# Fitting a minibinder to a Bradyrhizobium Rieske domain

How does a small protein grip a surface that mixes oily side chains with charged groups and exposed backbone? It must cover the nonpolar parts without depriving the polar ones of partners. That is the problem at this site on a Rieske domain-containing protein from Bradyrhizobium.

Target sequence: MTTTTTSWKHLCAAAKLREGEPLGFTVDELRIGLYKIDDEIFATDDVCPHAFALLSTGFIEGHVVECPLHGAMFDVRNGECHAGDYDDIRVFPVEVRDGEVYVNIDGAAAA

Starting binder, 68 residues: QNRLRLFAIIEKPDGIALVVNLQQRGKRIKLYAYAFKPNRVVPEREYKVKSRKEGIRLYKELVKEFSQ

A model of the two together, with the target as the first chain:
Amino acid sequence: MTTTTTSWKHLCAAAKLREGEPLGFTVDELRIGLYKIDDEIFATDDVCPHAFALLSTGFIEGHVVECPLHGAMFDVRNGECHAGDYDDIRVFPVEVRDGEVYVNIDGAAAA
Amino acid sequence: QNRLRLFAIIEKPDGIALVVNLQQRGKRIKLYAYAFKPNRVVPEREYKVKSRKEGIRLYKELVKEFSQ
């Protein structure tokens, strides 16, 4: 059996999350945005790909977060950029364990 | 009417970038300040503001402070 190093990292209590109110976290020098939409939790890169902006400080409408600097829009479900010539952002697997939210920093994917 | 977006980036000699960001969408108003240091973000600080006018006042004060 090969020991698999898991990169699941604790972020917060699930009860801290509010519908449509993003939160940002620093985990092992990685900045993660966390979003609760329709009782589902999503995690993405928090730093906007092109500038000094944190997506978690922006507004989200439906599943689309808007960068507060230039208005680029990203779908938090898959990381896809909907406007402009910007790279997609990464999304990370999320689990809720005993009321606590965990993110897998090795499981990142992009659209 | 009910939309506002002010974003200031203040670059310092040490490669630190200070950010002040005021946003309004409808009745929701968000004012944040944070810093990008080489290779990391200093945790953001949210300022609770009750109105557009208060938000603009605080935004300008923060930009002035950071620019010193």
């Amino acid at each position: 059996m090969t020991t698999t190093t898991t990169s699941w990292k604790h972020l917060c209590a699930a009860a801290k999350l509010r519908e449509g109110e993003p939160l940002g976290f620093t985990v092992d020098e990685l900045r993660i945005g966390l979003y609760k939409i329709d009782d589902e939790i999503f995690a993405t890169d928090d730093v906007c790909p092109h500038a000094f902006a944190l997506l978690s400080t922006g507004f989200i409408e439906g599943h689309v977060v808007e960068c507060p600097l230039h208005g680029a829009m990203f779908d938090v479900r898959n990381g896809e950029c909907h406007a402009g010539d910007y790279d997609d952002i990464r999304v990370f697997p999320v689990e809720v364990r005993d009321g606590e939210v965990y993110v897998n920093i090795d499981g990142a994917a992009a659209a | 009417q009910n939309r506002l977006r002010l974003f200031a980036i203040i670059e310092k000699p040490d490669g630190i970038a200070l950010v002040v960001n005021l946003q309004q969408r409808g009745k929701r108003i968000k004012l944040y300040a944070y810093a990008f240091k080489p290779n990391r973000v200093v945790p953001e600080r949210e300022y609770k503001v009750k109105s557009r006018k208060e938000g603009i006042r605080l935004y300008k004060e923060l930009v002035k402070e950071f620019s010193q």

All structures and binding outcomes here are computed; none comes from an experiment. The binder meets the target mainly through its β-strands. Each design mutates the working design, the highest ranked up to that point, and is compared with it.

## R25→V

Binder R25, in strand 2, rests on target F59 and forms salt bridges with target E61 and E66. Can valine take its place?

The design ranks lower and is set aside. Valine still reaches F59 but cannot pair with the glutamates, so the missing charge is the likely cost.

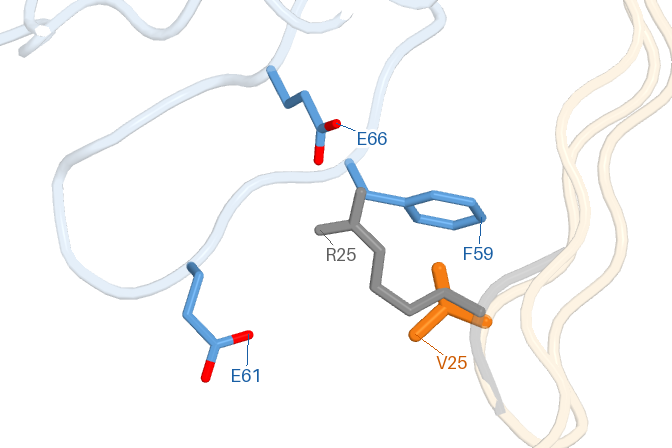
R25→V beside target F59, E61 and E66, with the old side chain gray, the new one orange and target residues blue, as in all close-ups. These views use one predicted model apiece and draw its polar contacts as dashes; a bond that most other predictions lack is treated as absent in the text.

## R5→P

In strand 1, binder R5 pairs with target E66 and lies against target P68. What does proline do here?

It is computed to be strongly unfavorable, and R5 stays. The binder has no reliable predicted placement, so new contacts cannot be read. Proline removes both the charge and a backbone NH, and may distort the strand.

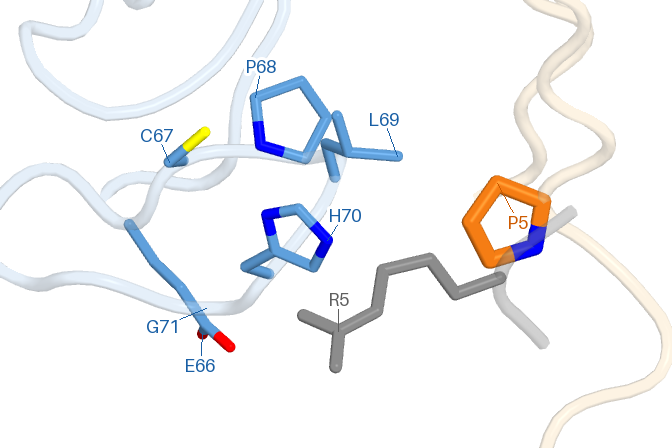
R5→P with target residues E66 through G71.

## P38→G

Binder P38 sits in a loop and makes no lasting contact with the target. Does a glycine there matter?

The mutation is computed to be favorable and enters the working design. Glycine makes no lasting contact either, and binder F36 loses touch with target A53. The contacts do not explain the gain, though a more flexible loop might.

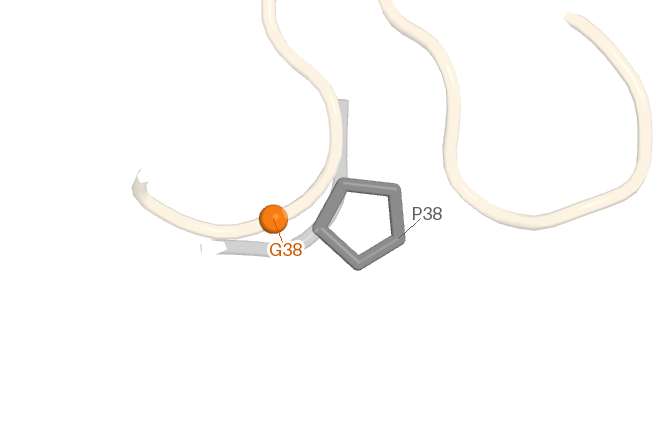
P38→G, with no target residue near enough to draw.

## N21→L

Binder N21, in strand 2, touches target P68. How does nonpolar leucine compare?

Leucine ranks lower and is dropped. It still meets P68, while binder R5 gains target F59 and binder R28 pairs with target E21. However, binder F7 loses target A53 and P68, and binder Q23 also loses P68. Leucine may be displacing its neighbors.

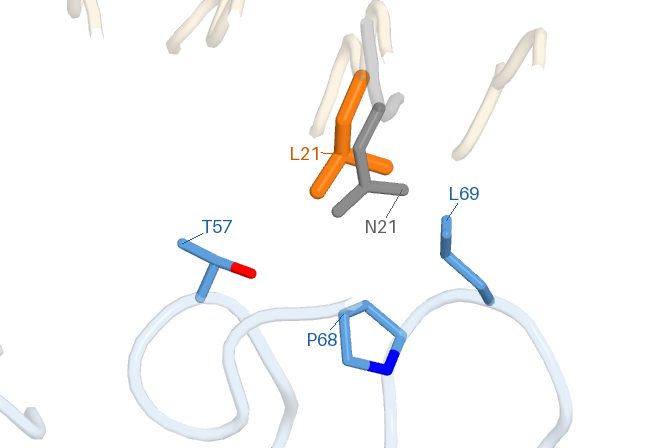
N21→L near target T57, P68 and L69.

## R3→F + F36→M + E44→I

Binder R3 (strand 1) pairs with target E66, binder F36 (strand 3) covers target V47 and F52, and binder E44 (strand 4) pairs with target R31. What follows when all three change?

The combination ranks higher and is carried forward. M36 keeps V47 and F52 and adds target L54, perhaps because a flexible chain follows this nonpolar patch more closely. F3 has no stable contact, I44 only grazes target L54 and T57, and binder Y34 loses its hydrogen bond to the L54 backbone. No single mutation can be credited, but the lost salt bridges appear dispensable in this combination.

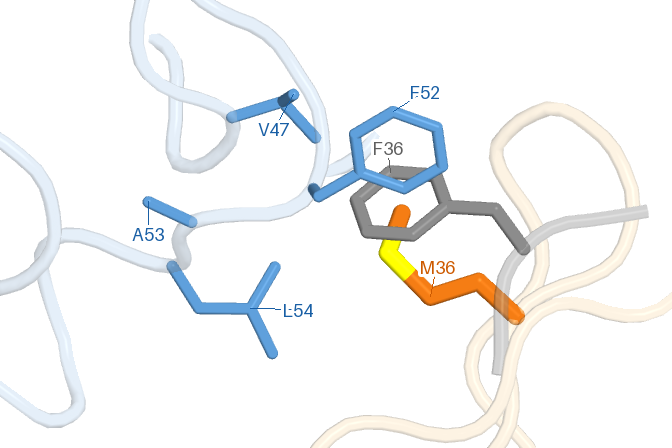
F36→M with target V47, F52, A53 and L54.

## P43→S

Binder P43 lies in strand 4, without a persistent target contact. How does serine fare?

The change is computed to be favorable, and the working design takes it. S43 does not engage the target, but binder Y34 regains its hydrogen bond to the target L54 backbone. Restoring a backbone NH may let the sheet settle and position Y34 better.

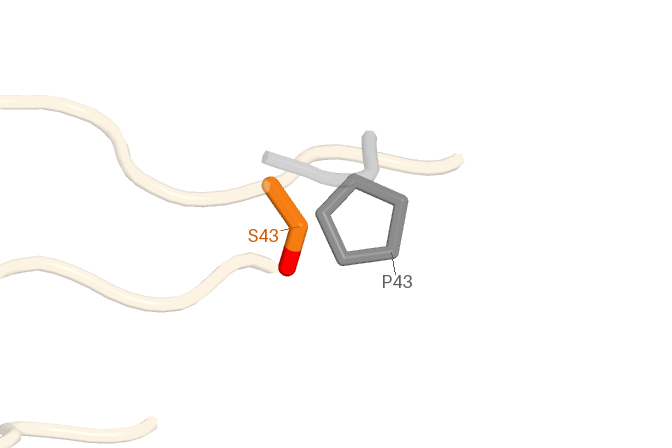
P43→S, with no target residue within drawing range.

## Y32→F

Binder Y32, in strand 3, leans on target T57. What happens without its hydroxyl?

The ranking is essentially unchanged, so tyrosine remains. Phenylalanine meets T57 too, suggesting that the ring supplies the contact.

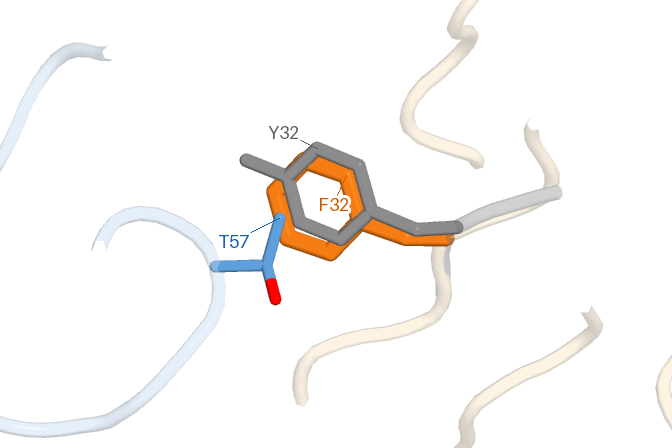
Y32→F beside target T57.

## F7→Y + K30→L + R40→V

Binder F7 (strand 1) nestles against target A53, P68 and L69. Binder K30 (strand 3) hydrogen-bonds to the target G58 backbone and lies along target F59, while binder R40 (strand 4) pairs with target E29. How do these mutations play out together?

This design ranks far lower and is discarded. Y7 keeps the ring contacts and adds a hydrogen bond to the target F52 backbone. V40 touches E29 without a salt bridge, and L30 disengages. Losing the lysine's contacts is a plausible cause, but the three effects cannot be separated.

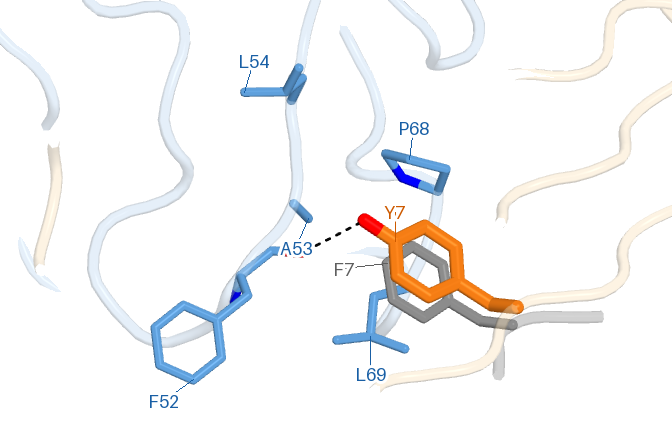
F7→Y among target F52, A53, L54, P68 and L69.

## F66→Y

Binder F66 belongs to the helix and has no regular contact with the target. Does adding a hydroxyl register?

The computed effect is neutral, and F66 stays. Tyrosine also remains off the interface. Binder R40 loses its salt bridge to target E29, hinting that this pair contributes little.

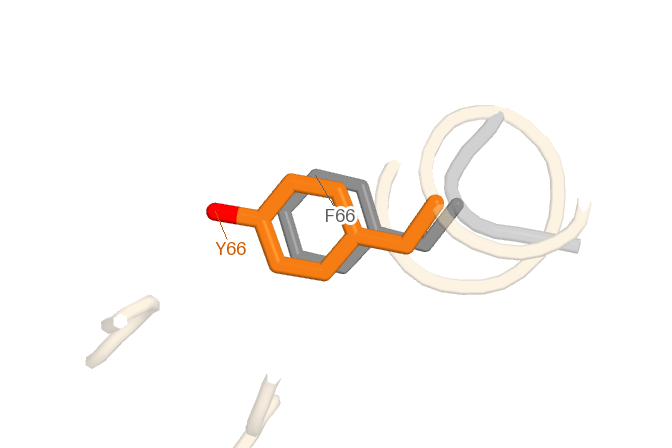
F66→Y, with no target residue close enough to show.

## Y32→F + N39→R

Binder Y32 contacts target T57, and binder N39, in a loop, touches target V47. What comes of changing both?

The pair ranks higher, and both mutations are kept. F32 still meets T57, while R39 lies against V47 and adds a hydrogen bond to its backbone. Because Y32→F alone was neutral in the same working design, arginine probably supplies the gain, its long side chain carrying a donor to the target's carbonyl.

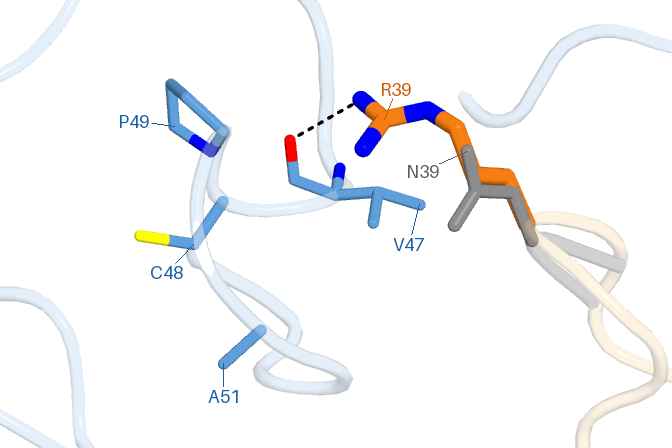
N39→R with target V47, C48, P49 and A51.

## F32→H + Y34→R + R39→K

Binder F32 touches target T57. Binder Y34, also in strand 3, covers target L54 and hydrogen-bonds to the backbone of target F52 and L54. Binder R39 bonds to the target V47 backbone. Can histidine, arginine and lysine fill these roles?

Together they are computed to be strongly unfavorable, and none is adopted. Each keeps its nonpolar contact, but R34 loses the L54 hydrogen bond and K39 the V47 one. Binder F7 also slips from target A53 and P68, and binder M36 from V47. The new donors probably fit the backbone less well, though the blame cannot be divided.

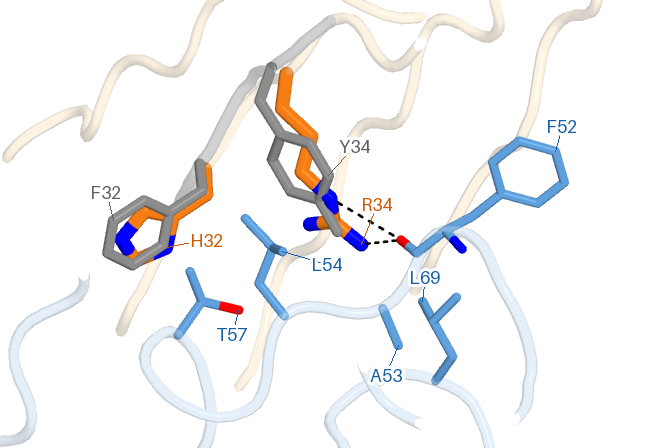
Y34→R and F32→H with target F52, A53, L54, T57 and L69.

## R5→N

Binder R5 still pairs with target E66 and rests on target P68. Will a shorter, neutral side chain serve?

Asparagine ranks much lower and is rejected. It hydrogen-bonds to the P68 backbone but gives up the salt bridge and the nonpolar contact, and binder Q23 loses P68 as well. Since proline also ranked far lower, arginine's reach and charge appear to matter here.

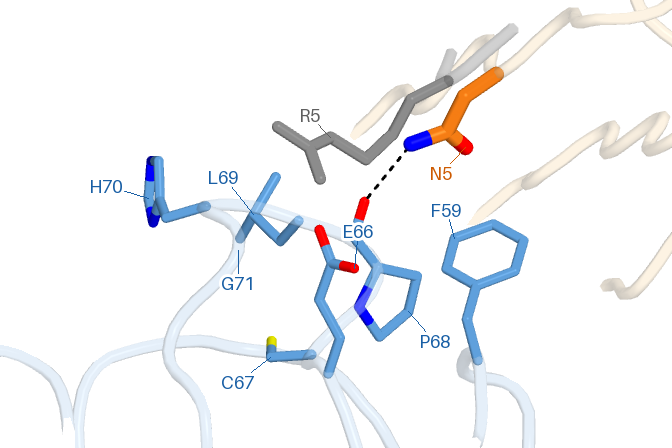
R5→N with target F59 and E66 through G71.

## N21→Y

Binder N21 now only brushes target T57 and P68. What does an aromatic ring do in this space?

The computed result is very unfavorable, so N21 is retained. Tyrosine presses against both residues, but binder Q23 loses P68 and its hydrogen bond to the T57 backbone. Like leucine, the larger side chain seems to crowd Q23.

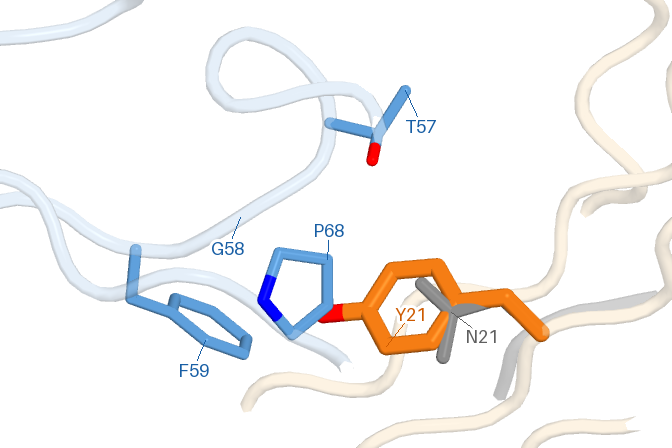
N21→Y near target T57, G58, F59 and P68.

## K30→P

Binder K30 bonds to the target G58 backbone and flanks target F59. How does proline compare?

It ranks far lower, and the lysine stays. P30 loses both contacts, and binder M36 leaves target L54. New contacts from binder N21, R28 and R39 to target T57, E21 and C48, respectively, do not compensate. The loss echoes the design containing K30→L, although proline may also disrupt the strand.

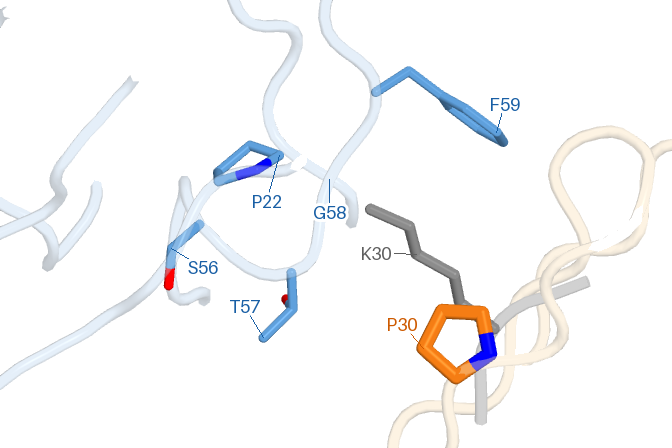
K30→P with target P22, S56, T57, G58 and F59.

## Q23→E

Binder Q23, in strand 2, hydrogen-bonds to the target T57 backbone and touches target F59 and P68. Is similarly shaped glutamate equivalent?

The mutation is computed to be unfavorable and is not kept. E23 preserves the nonpolar contacts but loses the hydrogen bond, probably because a carboxylate cannot donate to a carbonyl. Added contacts from binder N21, R39 and R40 to target P68, C48 and E29, respectively, do not offset this.

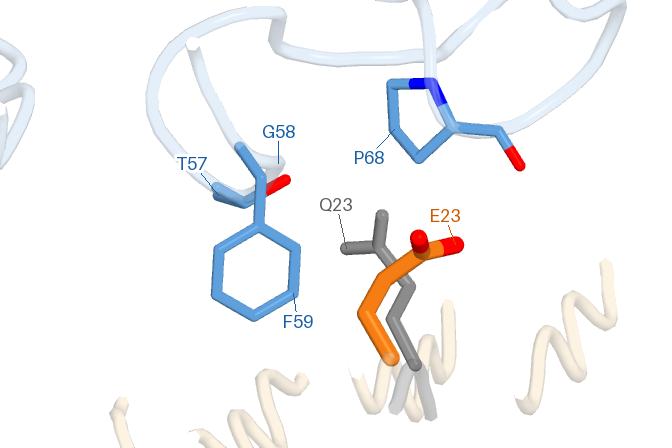
Q23→E with target T57, G58, F59 and P68.

## R40→E + I44→F

In strand 4, binder R40 skims target E29, and binder I44 lightly meets target R31, L54 and T57. What do a charge reversal and a larger side chain do?

The design ranks about level, leaving the working design unchanged. E40 sits against the like-charged E29, while F44 makes fuller contact with L54 and T57. A penalty and a gain may cancel, or both positions may simply be tolerant.

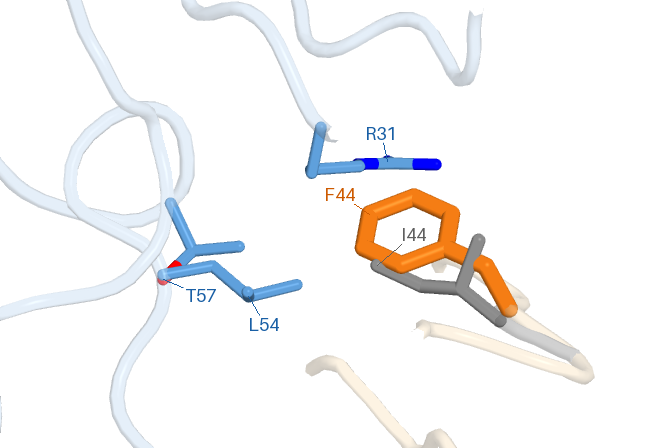
I44→F with target R31, L54 and T57.

## The resulting design

The best design overall carries R3→F + Y32→F + F36→M + P38→G + N39→R + P43→S + E44→I. It ranks far higher than the start, and its interface is predicted with confidence.

Final sequence: QNFLRLFAIIEKPDGIALVVNLQQRGKRIKLFAYAMKGRRVVSIREYKVKSRKEGIRLYKELVKEFSQ

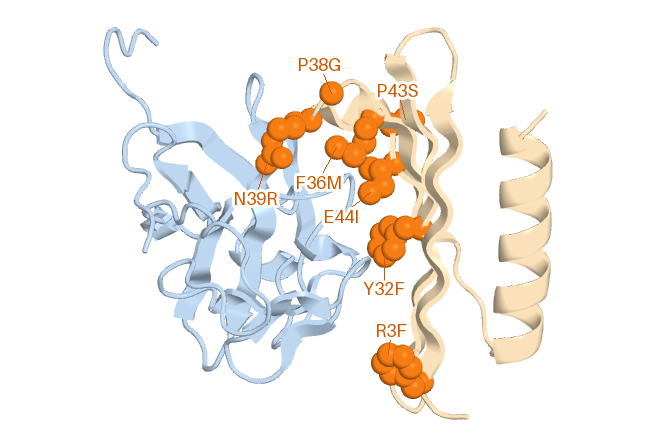
The final complex, with the target pale blue, the binder pale orange and side chains that differ from the start as orange spheres.

## What this target asks of a binder

The predictions favor long, positive side chains by target E61 and E66, supplied by binder R5, R25 and R28, whose stems also cover target P68 or F59. They favor donors that reach the target's backbone: binder Q23 to T57, K30 to G58, Y34 to F52 and L54, and R39 to V47. The evidence for Y34 is less direct, since it was never mutated alone.

Between these polar anchors, the modelled interface is largely nonpolar. Binder F7 covers target A53, P68 and L69, while binder I9, A17, M36 and V41 share the patch formed by target V47, F52 and L54. Either phenylalanine or tyrosine suits binder position 32, against target T57.

On the binder, the predictions argue against bulk at position 21, an acid at 23, short neutral side chains at 5 or 25, and proline at 5 or 30. They also prefer glycine at 38 and serine at 43 to the original prolines, although neither position holds a direct contact with the target.